# Substitutions in an antibody Fv directed at a Bacillaceae PH domain-containing protein

The target was a PH domain-containing protein from Bacillaceae: MQVTTQQIKQMLKEDEQLLATRRCSLLTYIFTFTPRPGVLAATTERLMFVGDYLIQPGELVETYDYTTIQKFRLKRGLFYPRFSLKVKGDQVQFKYLSDSQPQAFIELVNAQRKHVR

The starting Fv, numbered sequentially along each chain, was: VH: EVQLVESGGGVVQPGRSLRLSCAASGFPFGMFAMHWVRQAPGKGLEWVAVIWPNGNYKYYADSVKGRFTISRDNSKSTLYLQMNNLRAEDTAVYYCARPLRITVTHRHAINTPLGYWGQGTLVTVSS VL: QSVLTQPPSVSAAPGQKVTISCSGSSSNIGSYDVSWYQQLPGTAPKLLIYDNSVRPSGIPDRFSGSKSGTSATLGITGLQTGDEADYYCGTGDDSSDTAVFGGGTKLTVL

Structure prediction before any mutation:
């Protein structure tokens, strides 16, 4: 079942606002070679990945406070296009849709990272 | 109906080995990181270990590194703790615990609310 | 010996309020969200508060949590005799790359 924007908004803290979303697939998932579909959400406080669910929304939620993000960039080349996220102690990749304006999302998130510094 | 049932506890002499099992039911076991937490008699909780859903990532408390091995069999929905070279200070009730949420990064695996717990199995290490 | 420091015991009368502190460092409470666990006598721990202040379904609103800097606080109002238990804070810790718990607080309701 696909997670909706309204469901993501319900997961936010008081005074936290949703700025942008991109449907993507998480590639560092626990099952070998099986991407986990979901939504990457940029808020005023953090980057969140919210997975599509089996029973109820919120089964898979990972948050990345902007202060913990070391790099957030696009990667291309011989492999599928993806968001590449480096956080303290972890590296995460998300396969995105090619026509989803991925550069605009990168710029928005990196601008938010500068604001919280 | 999340259920976690530990077994395999008992009385053993120092230096011996013991293997604990945790039978899981009521949820998709292979999607969750799984934890062991122990509690010595009359003492507080001590985190022991975590294993990734696919079994390829394991972290241990310093007190058990090199002696304990966490493992899982997702086809049997079972979590294991192999405890080698047991010491008196390993005497405790051992709990199997499941996070509230699915986690896929190390940072979230070590800082996840433990939403579900078994009833525990007692390990006594004495001569 | 616990990485997170809690008072060993607290007590109050039925109907009163109590707070339980959990003191840590920048490597744990300062970097991670805090959870609280209730352990009734002879039972397994039960998740009481997560993400610093969120109650799981079925936990009454007289239980509350907060975090400031490197400290967290569990608040319990309208104390009942059934609240008599051990309470533990828990969080992650960057210095050990592990999860950590406080030493526990025994709540007595008199």

All structures and binding effects were predicted by computation, and none was measured.

## Tyrosine in place of heavy Ile102

Heavy Ile102, in CDR-H3, lay against target Glu59 and Leu60 and shared a backbone hydrogen bond with the former. With tyrosine there, predicted binding was greatly reduced. No reliable complex emerged, although the ring may have been too bulky for this site.

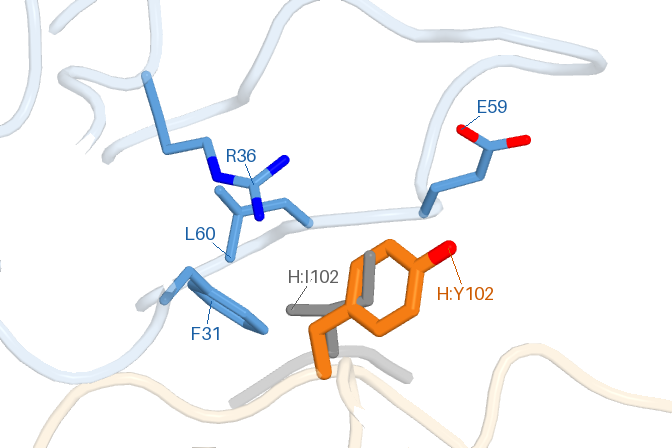
Tyrosine (orange) in place of heavy Ile102 (gray), with target Glu59 and Leu60 (blue). These views use one predicted model apiece and draw its polar contacts as dashes; a bond that most other predictions lack is treated as absent in the text.

## Tyrosine in place of heavy Val104

Heavy Val104 touched target Leu26 and Glu62, its backbone hydrogen-bonding to the glutamate. By the model's reckoning, the tyrosine variant was a much weaker binder than the parent. It could not be placed with confidence, so no contacts explained the loss.

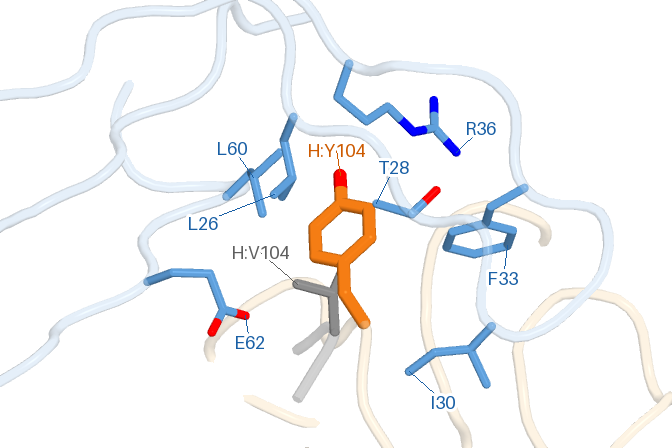
Tyrosine in place of heavy Val104, with target Leu26 and Glu62.

## Valine in place of heavy Pro53, isoleucine in place of heavy Thr103, asparagine in place of light Asp94

Heavy Pro53 and Thr103 grazed target Ile30 and Glu62, respectively, while light Asp94 formed a salt bridge with target Lys88. Versus the parent, this design was predicted to bind far worse. Its position was uncertain; losing the charge pair plausibly contributed, but no substitution was isolated.

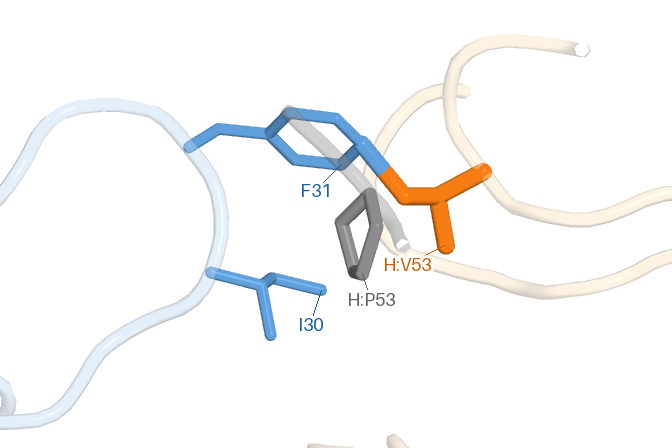
Valine in place of heavy Pro53, with target Ile30 and Phe31.

## Histidines in place of heavy Arg101 and Arg107, leucine in place of heavy His108

Heavy Arg101 brushed target Gly58, Glu59 and Val61. Heavy Arg107 met target Thr68 and, through its backbone, Asp90, while heavy His108 lay along target Glu62 to Tyr64, hydrogen-bonding to the Thr63 backbone. Upon substitution, the modelled complex formed more readily, and this design became the parent.

Heavy His101 hydrogen-bonded to the target Gly58 backbone and rested on Val61. Heavy His107 lay against target Val87 and Lys88 and hydrogen-bonded to Asp90, while heavy Leu108 retained only target Glu62. Further hydrogen bonds joined the backbones of heavy Ile102 and target Val61, and linked light Tyr32 to target Lys88. Together, the substitutions probably seated CDR-H3 better along the target strand.

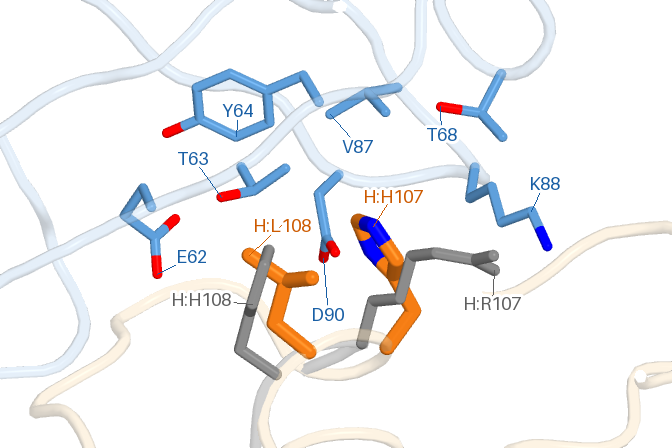
Histidine in place of heavy Arg107 and leucine in place of heavy His108, with target Glu62, Val87, Lys88 and Asp90.

## Aspartate in place of heavy Met31

Heavy Met31, in CDR-H1, made glancing contact with target Phe31 and Arg36. With aspartate in place, the target was predicted to be engaged about as well as by the parent, which was retained. A salt bridge to target Arg36 appeared, perhaps offset by desolvation and by lost contact between light Asp51 and target Lys13.

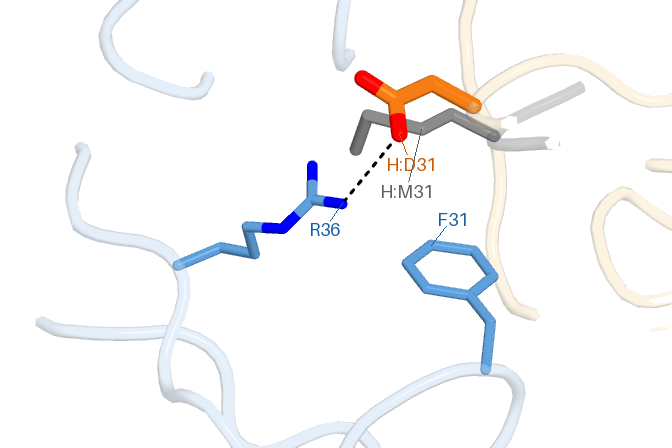
Aspartate in place of heavy Met31, with target Phe31 and Arg36.

## Leucine in place of heavy Thr105, tyrosine in place of heavy His107, proline in place of light Asp94

Heavy Thr105 and His107 hydrogen-bonded to target Glu62 and Asp90, respectively, and light Asp94 paired with target Lys88. The combination was unfavorable for predicted binding. All three side-chain interactions vanished, although the leucine reached target Tyr64, Val87 and Val92. Added hydrophobic contact apparently could not replace the polar network.

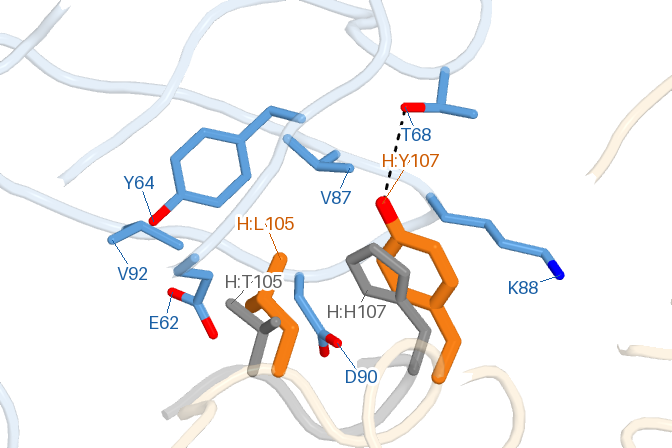
Leucine in place of heavy Thr105 and tyrosine in place of heavy His107, with target Glu62, Val87 and Asp90.

## Tyrosine in place of heavy Val104, on the revised parent

Heavy Val104 now touched target Leu26, Thr28, Phe31 and Glu62. With tyrosine introduced, predicted binding was enhanced, and the substitution was carried forward. The tyrosine lay against target Thr28, Arg36 and Leu60 and hydrogen-bonded to Arg36, while neighboring loop residues gained contacts. The reversal from its earlier result suggested that the substitutions at heavy positions 101, 107 and 108 had positioned the loop to accommodate it.

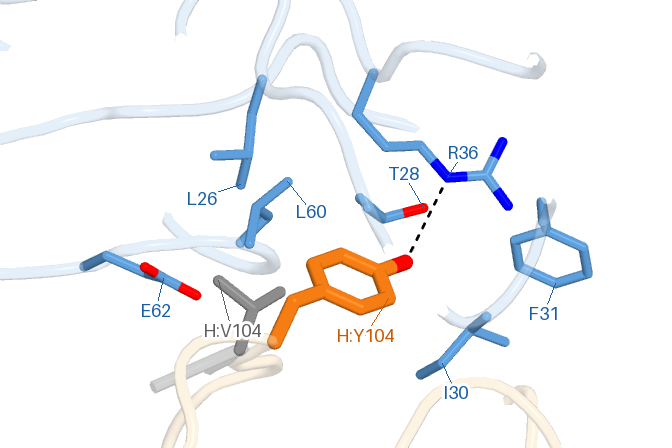
Tyrosine in place of heavy Val104, with target Thr28, Arg36 and Leu60.

## Leucine in place of heavy Pro53, threonine in place of heavy Ile102

Heavy Pro53 had no persistent partner, whereas heavy Ile102 rested on target Glu59 and Leu60. The model judged this design a weaker binder than the parent. The leucine made no lasting contact, and the threonine kept both backbone hydrogen bonds but lost packing against target Glu59. A smaller, polar side chain may have covered this patch poorly, though either substitution could have been responsible.

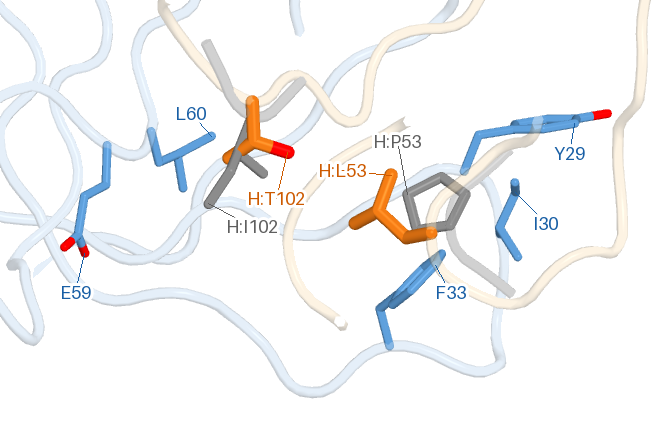
Threonine in place of heavy Ile102 and leucine in place of heavy Pro53, with target Ile30, Glu59 and Leu60.

## Valine in place of heavy Tyr104, aspartate in place of heavy Leu108

Heavy Tyr104 contacted target Thr28, Arg36 and Leu60, and heavy Leu108 leaned on target Glu62. Versus the parent, the design was computed to bind far worse. No dependable arrangement was found. Because valine had allowed a defined complex in an otherwise identical earlier parent, the aspartate was implicated, probably through repulsion from target Glu62.

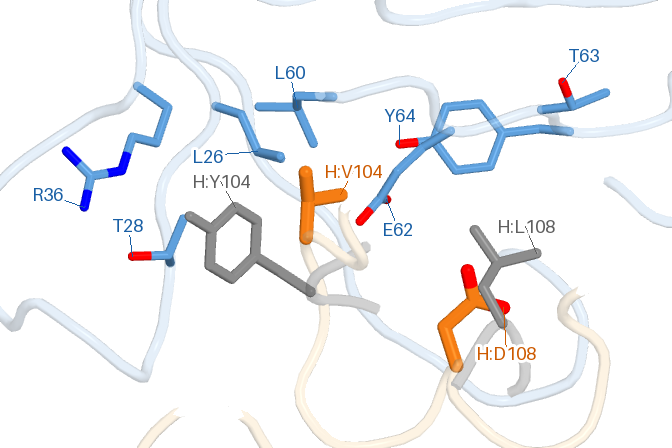
Valine in place of heavy Tyr104 and aspartate in place of heavy Leu108, superimposed on the parent's pose, with target Arg36 and Glu62.

## Aspartate in place of light Asn52

Light Asn52, in CDR-L2, lacked any consistent contact. Upon its replacement by aspartate, the complex was predicted to form more readily, giving a new parent. The carboxylate made a salt bridge with target Lys13, which likely explained the gain.

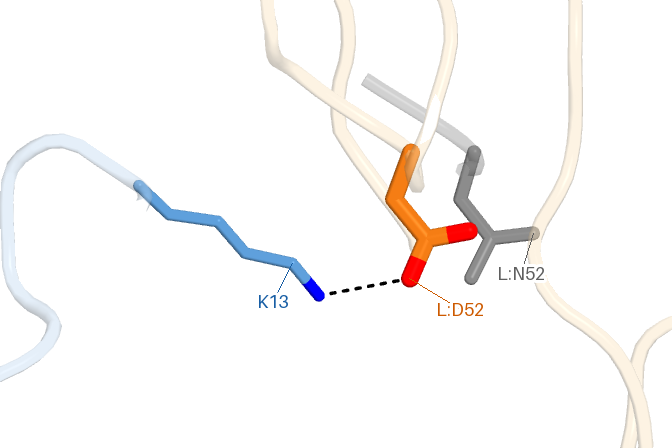
Aspartate in place of light Asn52, with target Lys13.

## Threonine in place of light Val54

Light Val54 sat against target Lys13. With threonine in place, the target was engaged worse in the model than by the parent. The threonine only skimmed the lysine, and heavy His106 lost its backbone bond to target Asp90. A hydroxyl probably suited the lysine's aliphatic stem less well than a methyl group.

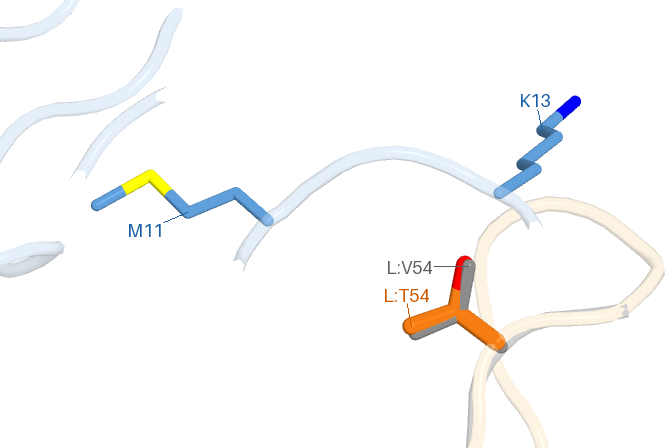
Threonine in place of light Val54, with target Met11 and Lys13.

## Phenylalanine in place of heavy Tyr104, arginine in place of light Tyr32

Heavy Tyr104 hydrogen-bonded to target Arg36, and light Tyr32 lay against target Lys88. The pair of substitutions was unfavorable for computed binding. Phenylalanine preserved the ring's packing but lost that hydrogen bond, while the new arginine brought positive charge near target Lys88. Either might have outweighed a salt bridge gained between light Asp33 and target Lys13.

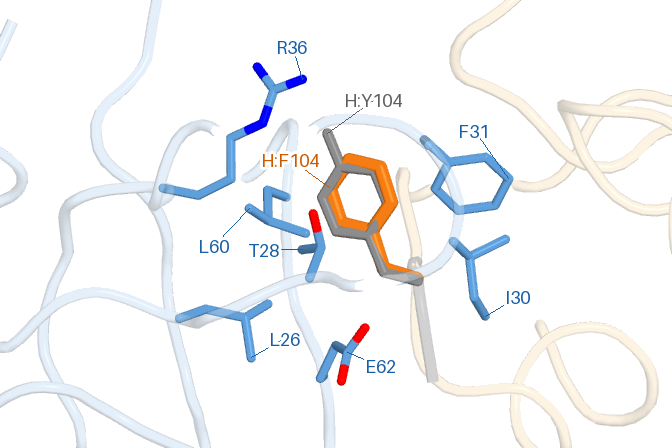
Phenylalanine in place of heavy Tyr104, with target Thr28, Phe31, Arg36 and Leu60.

## Tryptophan in place of heavy Tyr104

The parent's tyrosine occupied the site formed by target Thr28, Arg36 and Leu60. With tryptophan there, expected binding was sharply reduced. The indole met target Leu26 and Thr28, abandoning Arg36 and Leu60. It seemingly did not fit the tyrosine's site, and polar contacts gained elsewhere did not compensate.

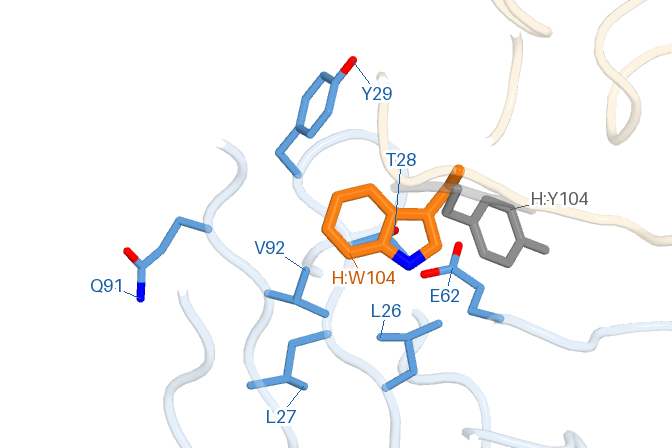
Tryptophan in place of heavy Tyr104, with target Leu26, Thr28 and Glu62.

## Phenylalanine in place of heavy Pro53, asparagine in place of light Tyr32

Heavy Pro53 made no sustained contact, and light Tyr32 rested on target Lys88. By the model's reckoning, this design was a stronger binder than the parent, and both substitutions were kept. Light Asn32 and the backbone of light Ser31 hydrogen-bonded to target Lys88, although heavy His106 lost its bond to target Asp90. The phenylalanine found no stable target partner. Polar capture of the lysine was a plausible explanation, but neither substitution was tested alone.

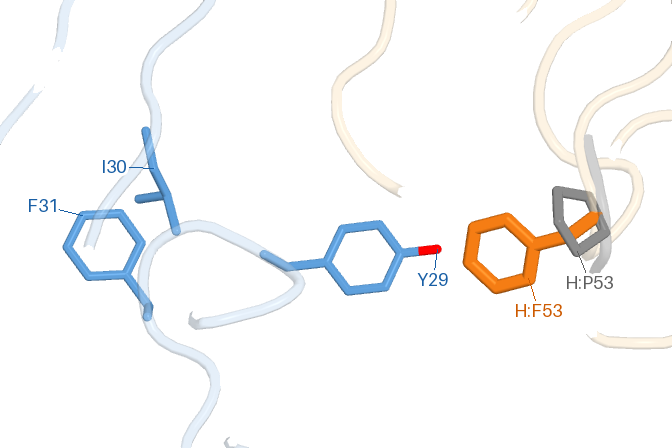
Phenylalanine in place of heavy Pro53, with target Tyr29, Ile30 and Phe31.

## The resulting design and the target's preferences

This last design was the best overall, with predicted binding far better than at the start: VH: EVQLVESGGGVVQPGRSLRLSCAASGFPFGMFAMHWVRQAPGKGLEWVAVIWFNGNYKYYADSVKGRFTISRDNSKSTLYLQMNNLRAEDTAVYYCARPLHITYTHHLAINTPLGYWGQGTLVTVSS VL: QSVLTQPPSVSAAPGQKVTISCSGSSSNIGSNDVSWYQQLPGTAPKLLIYDDSVRPSGIPDRFSGSKSGTSATLGITGLQTGDEADYYCGTGDDSSDTAVFGGGTKLTVL

It carried heavy Phe53, His101, Tyr104, His107 and Leu108, and light Asn32 and Asp52.

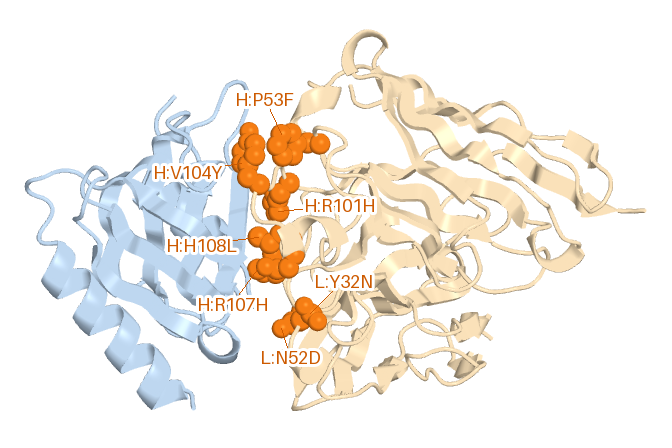
The final complex, with the target pale blue, the binder pale orange and substituted side chains as orange spheres.

The predictions favored a CDR-H3 that paired its backbone with target Glu59 and Val61 and hydrogen-bonded to Glu62 and Asp90. In the heavy chain, this meant histidines at 101 and 107, aliphatic residues at 102 and 108, and a small hydroxyl-bearing residue at 105, preferences drawn mostly from combined substitutions. Within that revised loop, tyrosine at 104 offered both a ring for packing and a hydroxyl for target Arg36.

In the light chain, the predictions favored partners for two target lysines: acidic Asp52 and nonpolar Val54 for Lys13, and polar Asn32 and acidic Asp94 for Lys88. They argued against tyrosine at heavy 102, tryptophan at heavy 104 and threonine at light 54 and, less directly, against placing like charges beside target Glu62 or Lys88 or trading the polar network for hydrophobic bulk.